# A helical minibinder at the surface of Htaa

The starting design is a 70-residue minibinder that lays two helices against strands and loops of its target, the Htaa protein.

Target sequence: MQLAVSKQDFGGDNRSWLGSAHGVEGARTVTLDGTKFAAFKKNGTIPSGIPLKEADGKFEPVTDNGDKLAGFLLTAQEFKESAGDVVAPMLERGRVRVSRLPSGAHDVTALTTPNPLFVLVKKGSGR

Starting design: HHHSEEDEEEERQILRNLRYLRTYIREQGMSRREALRLLRWFLRDVGFDGLSRRQIRRMARAIVRSVFDQ

This is the structural model for those sequences.
């Protein structure tokens, strides 16, 4: 079992949304509210790239244009049925290809209060 | 695929983010040193290609002065 390798940087972790390597080293360790991620669950995991907001000291998906973007989930996470809190890395700054974010991700280009630490790249989107 | 139009859109967003960073620094209550570190990171790592270390330092200091010394 190669726990550290498969969870951190290799295999199954689609980071095509990550526009540059710069900010990855400064990713913040955060606590996810596991009760809020059901919409992203697929085959027992949630994908990297989910846009996150802070609520009550934990992090959950952005779902509304009034939410304040805190960052993006950096690595895919296992999501067991009894999911409580999940510790995970969050990207706090950098370049993000918004067309490559996971299905169901909120349109972060529409936020009322944008986060200027991110450059949101709209590459290759059709109409 | 590598058309300059996409590069121009990205550049406009970078410039817009630099304007917003002044407001962001004020809203977060950042110290001068924290703001300088953030701006140097942004200009070096997310901003324009080809800036020298000296240019980055000068730009970051100018922006910090505009936020704190006005």

Helix 1 runs along target residues P114 to K123. Binder Q13 and N17 hydrogen-bond to the backbone there, binder Y20, L21 and Y24 gather around target P116, and binder E10 forms a salt bridge with target R95. From helix 2, L38 meets target L117, W41 meets target R93 and G94, D45 meets target H22, and V46 meets target V119.

All structures and effects here come from computation, with none measured in the laboratory. Each step swaps binder residues in the working design, the best one so far, and is judged against it.

## Helix 2 beside target H22 and R95

Step 1. What does D45→Y + V46→A do in helix 2?

Prediction: A large gain, and this becomes the working design. Y45 rests against target H22 as the aspartate did, but offers it an aromatic ring. The smaller A46 gives up valine's contact with target V119, while its backbone hydrogen-bonds to target R95. Ring packing and a closer backbone approach may both help, though neither swap can be credited alone.

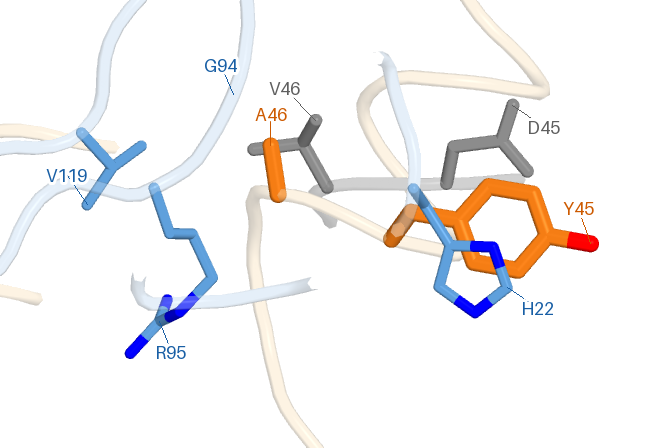
D45→Y + V46→A beside target H22, G94, R95 and V119, with old side chains gray, new ones orange and target residues blue. The close-ups each come from a single predicted structure, whose polar contacts are dashed; the text follows the consensus of the predictions, so the two can differ.

Step 2. What follows from A46→D?

Prediction: A gain, so D46 joins Y45 in the working design. The aspartate keeps the backbone bond to target R95, lies against target G94 and R95, and hydrogen-bonds to target S20. A short carboxylate plausibly suits this polar, positively charged spot. Binder W41 trades target G94 for H22, and the backbone of binder G47 bonds to target R127, although binder E9 and E10 lose packing against target K122 and V119, respectively.

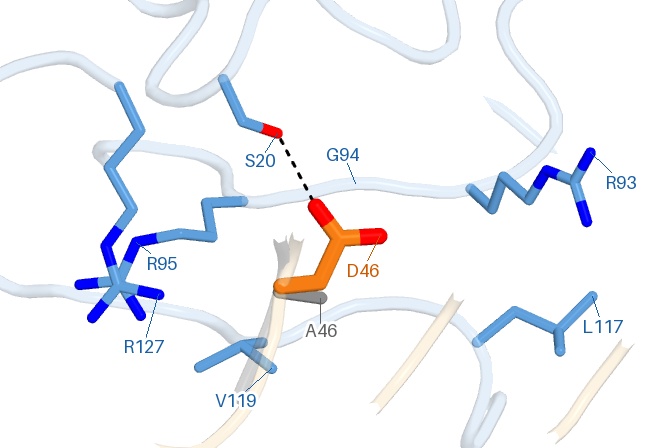
A46→D among target S20, G94, R95 and R127.

## Both helices, from target H22 to the strands

Step 3. How does E10→I + Y45→R fare?

Prediction: A large loss. In helix 1, I10 exchanges salt bridges with target R95 and R127 for nonpolar contact with target V119 and V121. R45 still meets target H22, but binder I14 and F42 leave target V119. Removing an acid and adding a base probably suits this arginine-rich surface poorly.

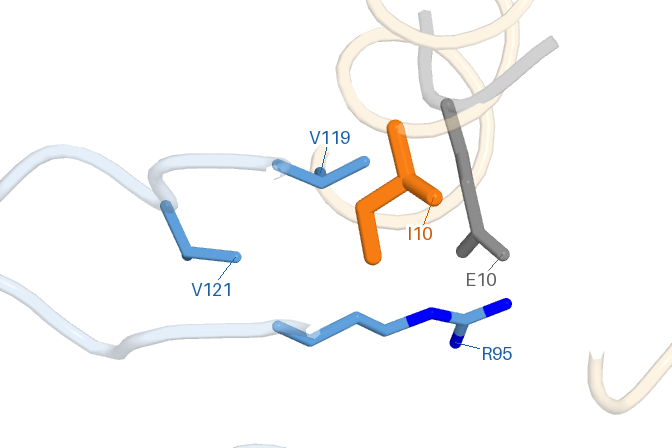
E10→I near target R95, V119 and V121, with the old binder laid onto the new pose.

Step 4. What happens with Q13→F + Y45→Q?

Prediction: The loss is large, and the binder cannot be placed reliably. Phenylalanine lacks the amide that Q13 uses to bond to the backbone of target L120, and glutamine removes the ring beside target H22. Either could be responsible.

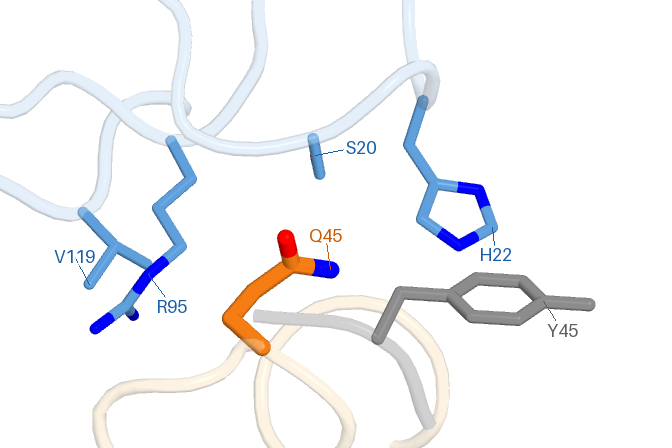
Y45→Q with target S20, H22, R95 and V119.

Step 5. What is the effect of E10→Q?

Prediction: Essentially no change, and the working design keeps E10. The neutral amide loses the salt bridges to target R95 and R127 and only grazes target R95 and V119 to V121. Meanwhile the backbone of binder G47 gains a bond to target R95. The salt bridges therefore seem dispensable, or compensated, and their removal alone is unlikely to explain step 3.

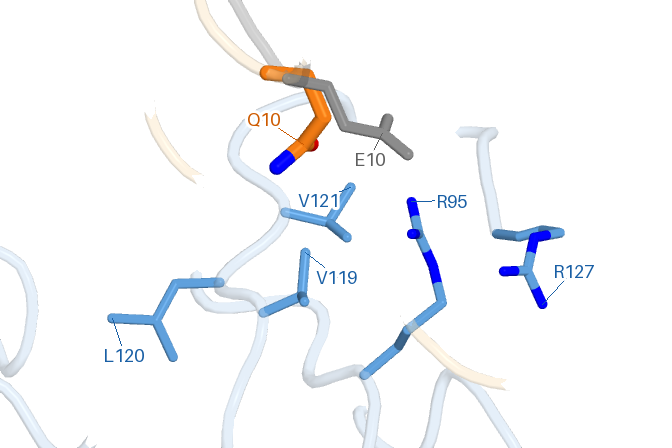
E10→Q near target R95, V119, L120, V121 and R127.

Step 6. How does Y45→H compare?

Prediction: It brings a large loss. Histidine still touches target H22, but binder G47 loses its backbone bond to target R127. This single swap shows that position 45 matters in the model. Tyrosine's larger ring may fill the site better and help hold the following loop in place.

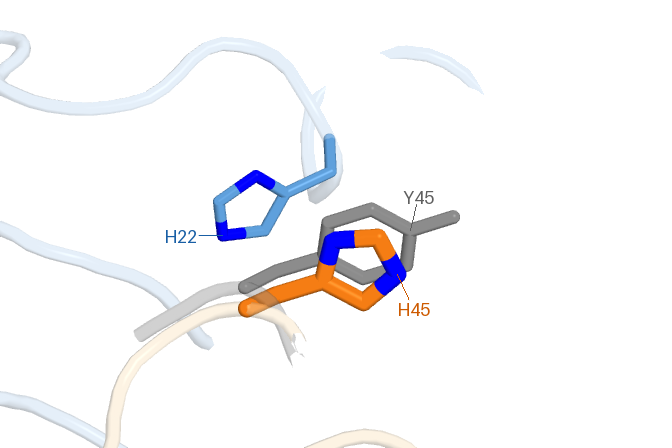
Y45→H next to target H22.

Step 7. What comes of N17→E + F42→P?

Prediction: A large loss, with no dependable bound arrangement. N17 hydrogen-bonds to the backbone of target P116 and F118, and glutamate cannot act as a donor there. Proline removes the ring that F42 sets against target V119 and may also distort helix 2. Their shares cannot be separated.

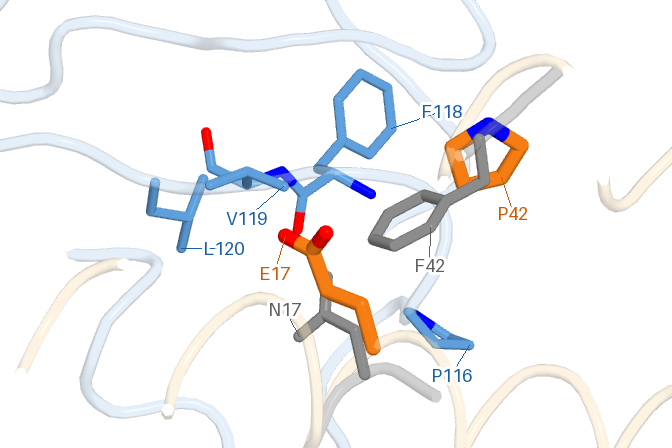
N17→E + F42→P near target P116, F118, V119 and L120, with the variant laid onto the earlier design's pose.

Step 8. Where does Y45→N + D46→L lead?

Prediction: To a large loss. N45 adds a hydrogen bond to target H22, and L46 reaches target V119 while keeping its contacts with target G94 and R95. However, the bond to target S20 disappears, binder I14 and F42 leave target V119, and binder G47 releases target R127. The new contacts apparently cannot replace what the ring and carboxylate provide.

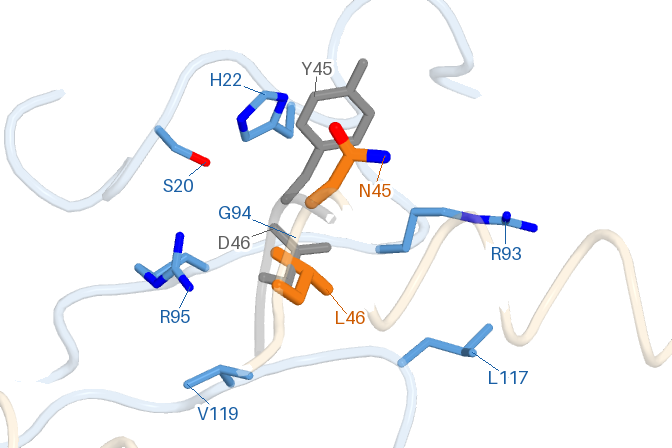
Y45→N + D46→L among target S20, H22, G94, R95 and V119.

## Around target P116 to L120

Step 9. What does Q13→H + F42→L change?

Prediction: A large loss results, and the binder's position becomes uncertain. Both original residues lie against target V119, and Q13 also bonds to the backbone of target L120. Histidine may miss that bonding geometry, or leucine may fill the phenylalanine's space poorly.

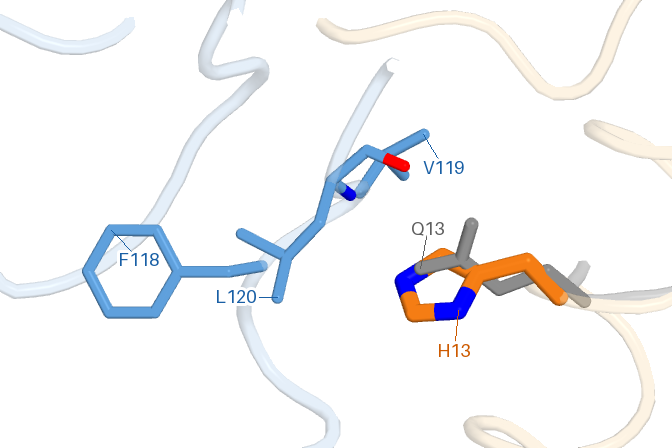
Q13→H beside target F118, V119 and L120.

Step 10. How does the design respond to I14→L in helix 1?

Prediction: With a large loss. Leucine touches target V119 just as isoleucine does, but contacts shift elsewhere. Binder W41 gains target G23, while binder F42 leaves target V119 and binder D46 and G47 lose their bonds to target S20 and R127, respectively. The different branching perhaps alters how helix 2 is seated.

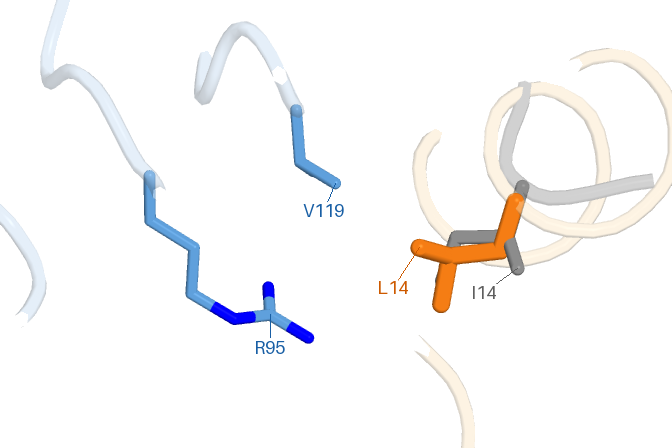
I14→L near target R95 and V119.

Step 11. What about N17→S?

Prediction: The swap gives a large loss. Serine still touches target P116 and bonds to the backbone of target F118, but the bond to target P116 is gone. Binder Q13 also loses its hold on target V119 and L120, while binder R16 picks up target P114. Asparagine's longer amide, both donor and acceptor, seems to keep helix 1 aligned with the target backbone.

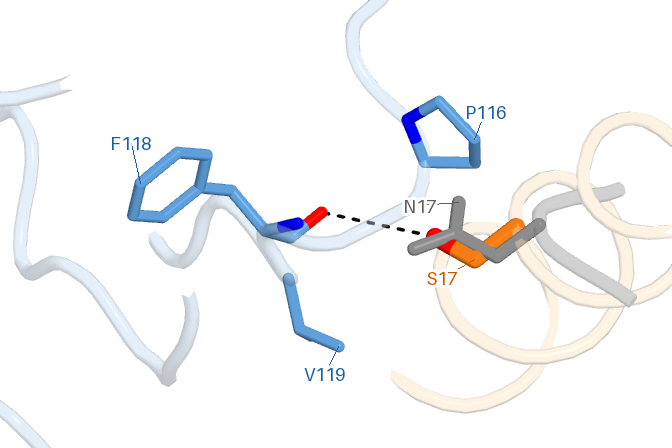
N17→S beside target P116, F118 and V119.

Step 12. What results from E10→R + L38→H?

Prediction: A large loss, leaving no trustworthy model of the complex. Arginine puts positive charge where E10 pairs with target R95 and R127, and histidine makes the nonpolar contact with target L117 more polar. Repulsion, poorer packing or both could contribute.

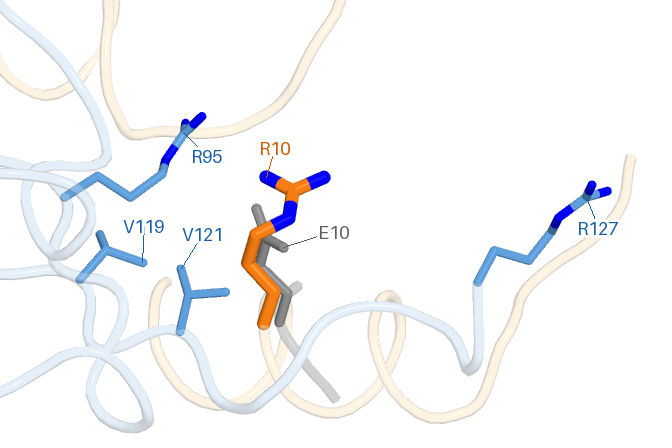
E10→R near target R95, V119, V121 and R127.

Step 13. How does Q13→F + N17→Y turn out?

Prediction: As a large loss, without a reliable placement. Bulky rings replace the amides that bond to the backbone of target P116, F118 and L120. They probably cannot reproduce those bonds and may crowd helix 1 away.

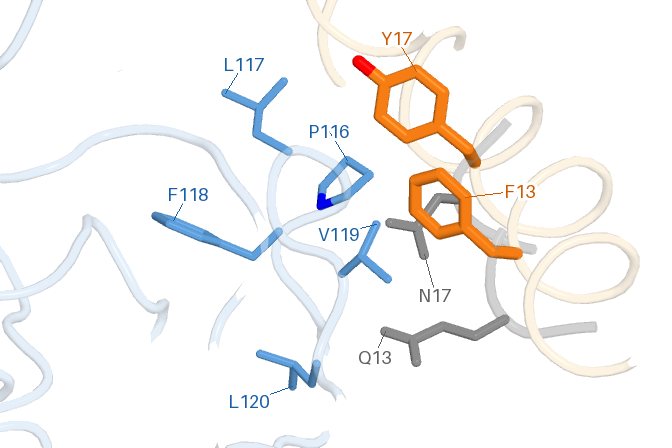
Q13→F + N17→Y along target P116 to L120, with the variant superposed on the earlier design's pose.

## The charged rim and the backbone at target P116

Step 14. What does D49→Y do in the loop after helix 2?

Prediction: It causes a large loss. D49 lies against target R127, whereas tyrosine only brushes target R95. Binder I14 and F42 leave target V119, and binder D46 loses its backbone bond to target R95. A small acid likely fits this basic rim better than a large ring.

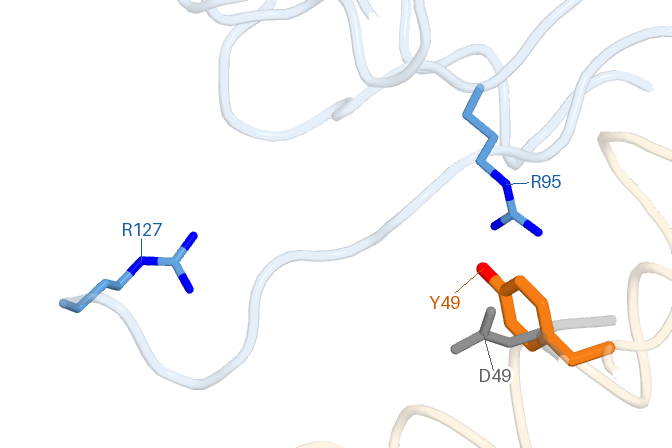
D49→Y with target R95 and R127.

Step 15. What is the outcome of E9→D + N17→M?

Prediction: A large loss, and the binding mode is unresolved. The shorter aspartate may not reach target K122, the salt-bridge partner of binder E9. Methionine has no amide for the backbone of target P116 and F118. The pair leaves the cost of each swap unknown.

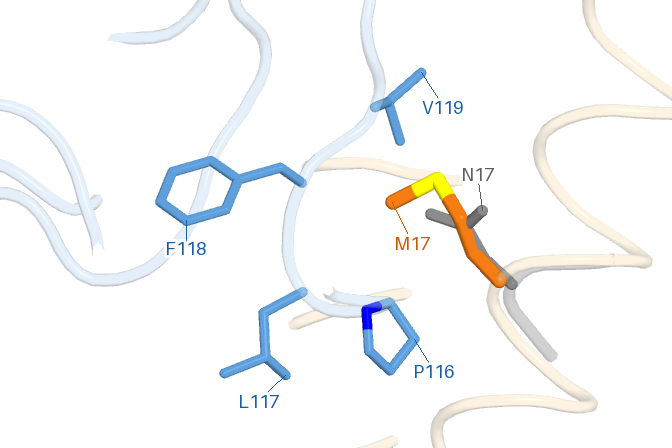
N17→M near target P116 to V119, with the variant laid onto the earlier design's pose.

Step 16. How does N17→V fare?

Prediction: The loss is large, with no well-defined complex, so N17 stays. Valine is close to asparagine in size, but its side chain cannot hydrogen-bond to target P116 or F118. Together with serine's result, this suggests that the site needs both the reach and the bonding pattern of asparagine.

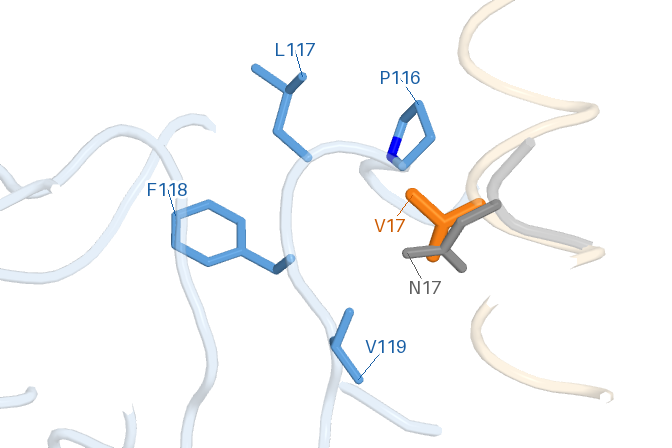
N17→V near target P116 to V119, with the variant superposed on the earlier design's pose.

## The whole interface

The best design is the one from step 2. It carries D45→Y + V46→D relative to the start, a large predicted gain, and its interface is modelled with confidence.

Final design: HHHSEEDEEEERQILRNLRYLRTYIREQGMSRREALRLLRWFLRYDGFDGLSRRQIRRMARAIVRSVFDQ

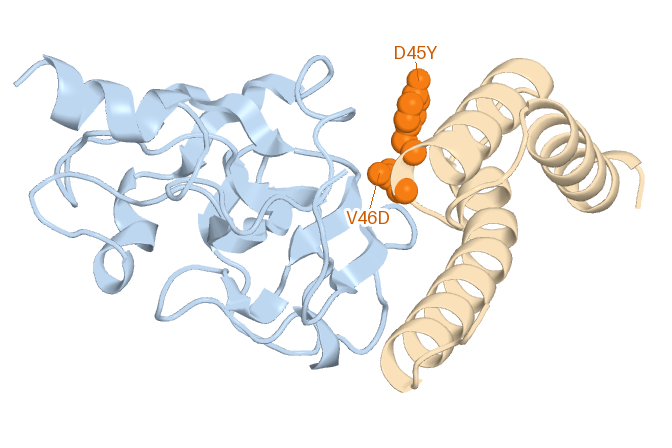
The final complex, with the target pale blue, the binder pale orange and the changed side chains, Y45 and D46, as orange spheres.

On helix 1, the predictions favor asparagine at 17 for the backbone of target P116 and F118, and isoleucine at 14 against target V119. Binder Q13 and F42 also meet that strand and appear worth keeping, though they are changed only in paired swaps. Binder Y20, L21 and Y24 cover target P116, but their importance is untested.

On helix 2 and the following loop, the predictions favor tyrosine at 45 against target H22, aspartate at 46 beside target S20 and R95, and aspartate at 49 near target R127. Back on helix 1, position 10 accepts glutamate or glutamine.

The predictions argue against replacing the backbone-bonding amides, putting a bulky ring at 49 and, less certainly, adding positive charge near the target's arginines. Even conservative swaps at binder positions 14 and 45 can preserve the local contact yet bring a large predicted loss.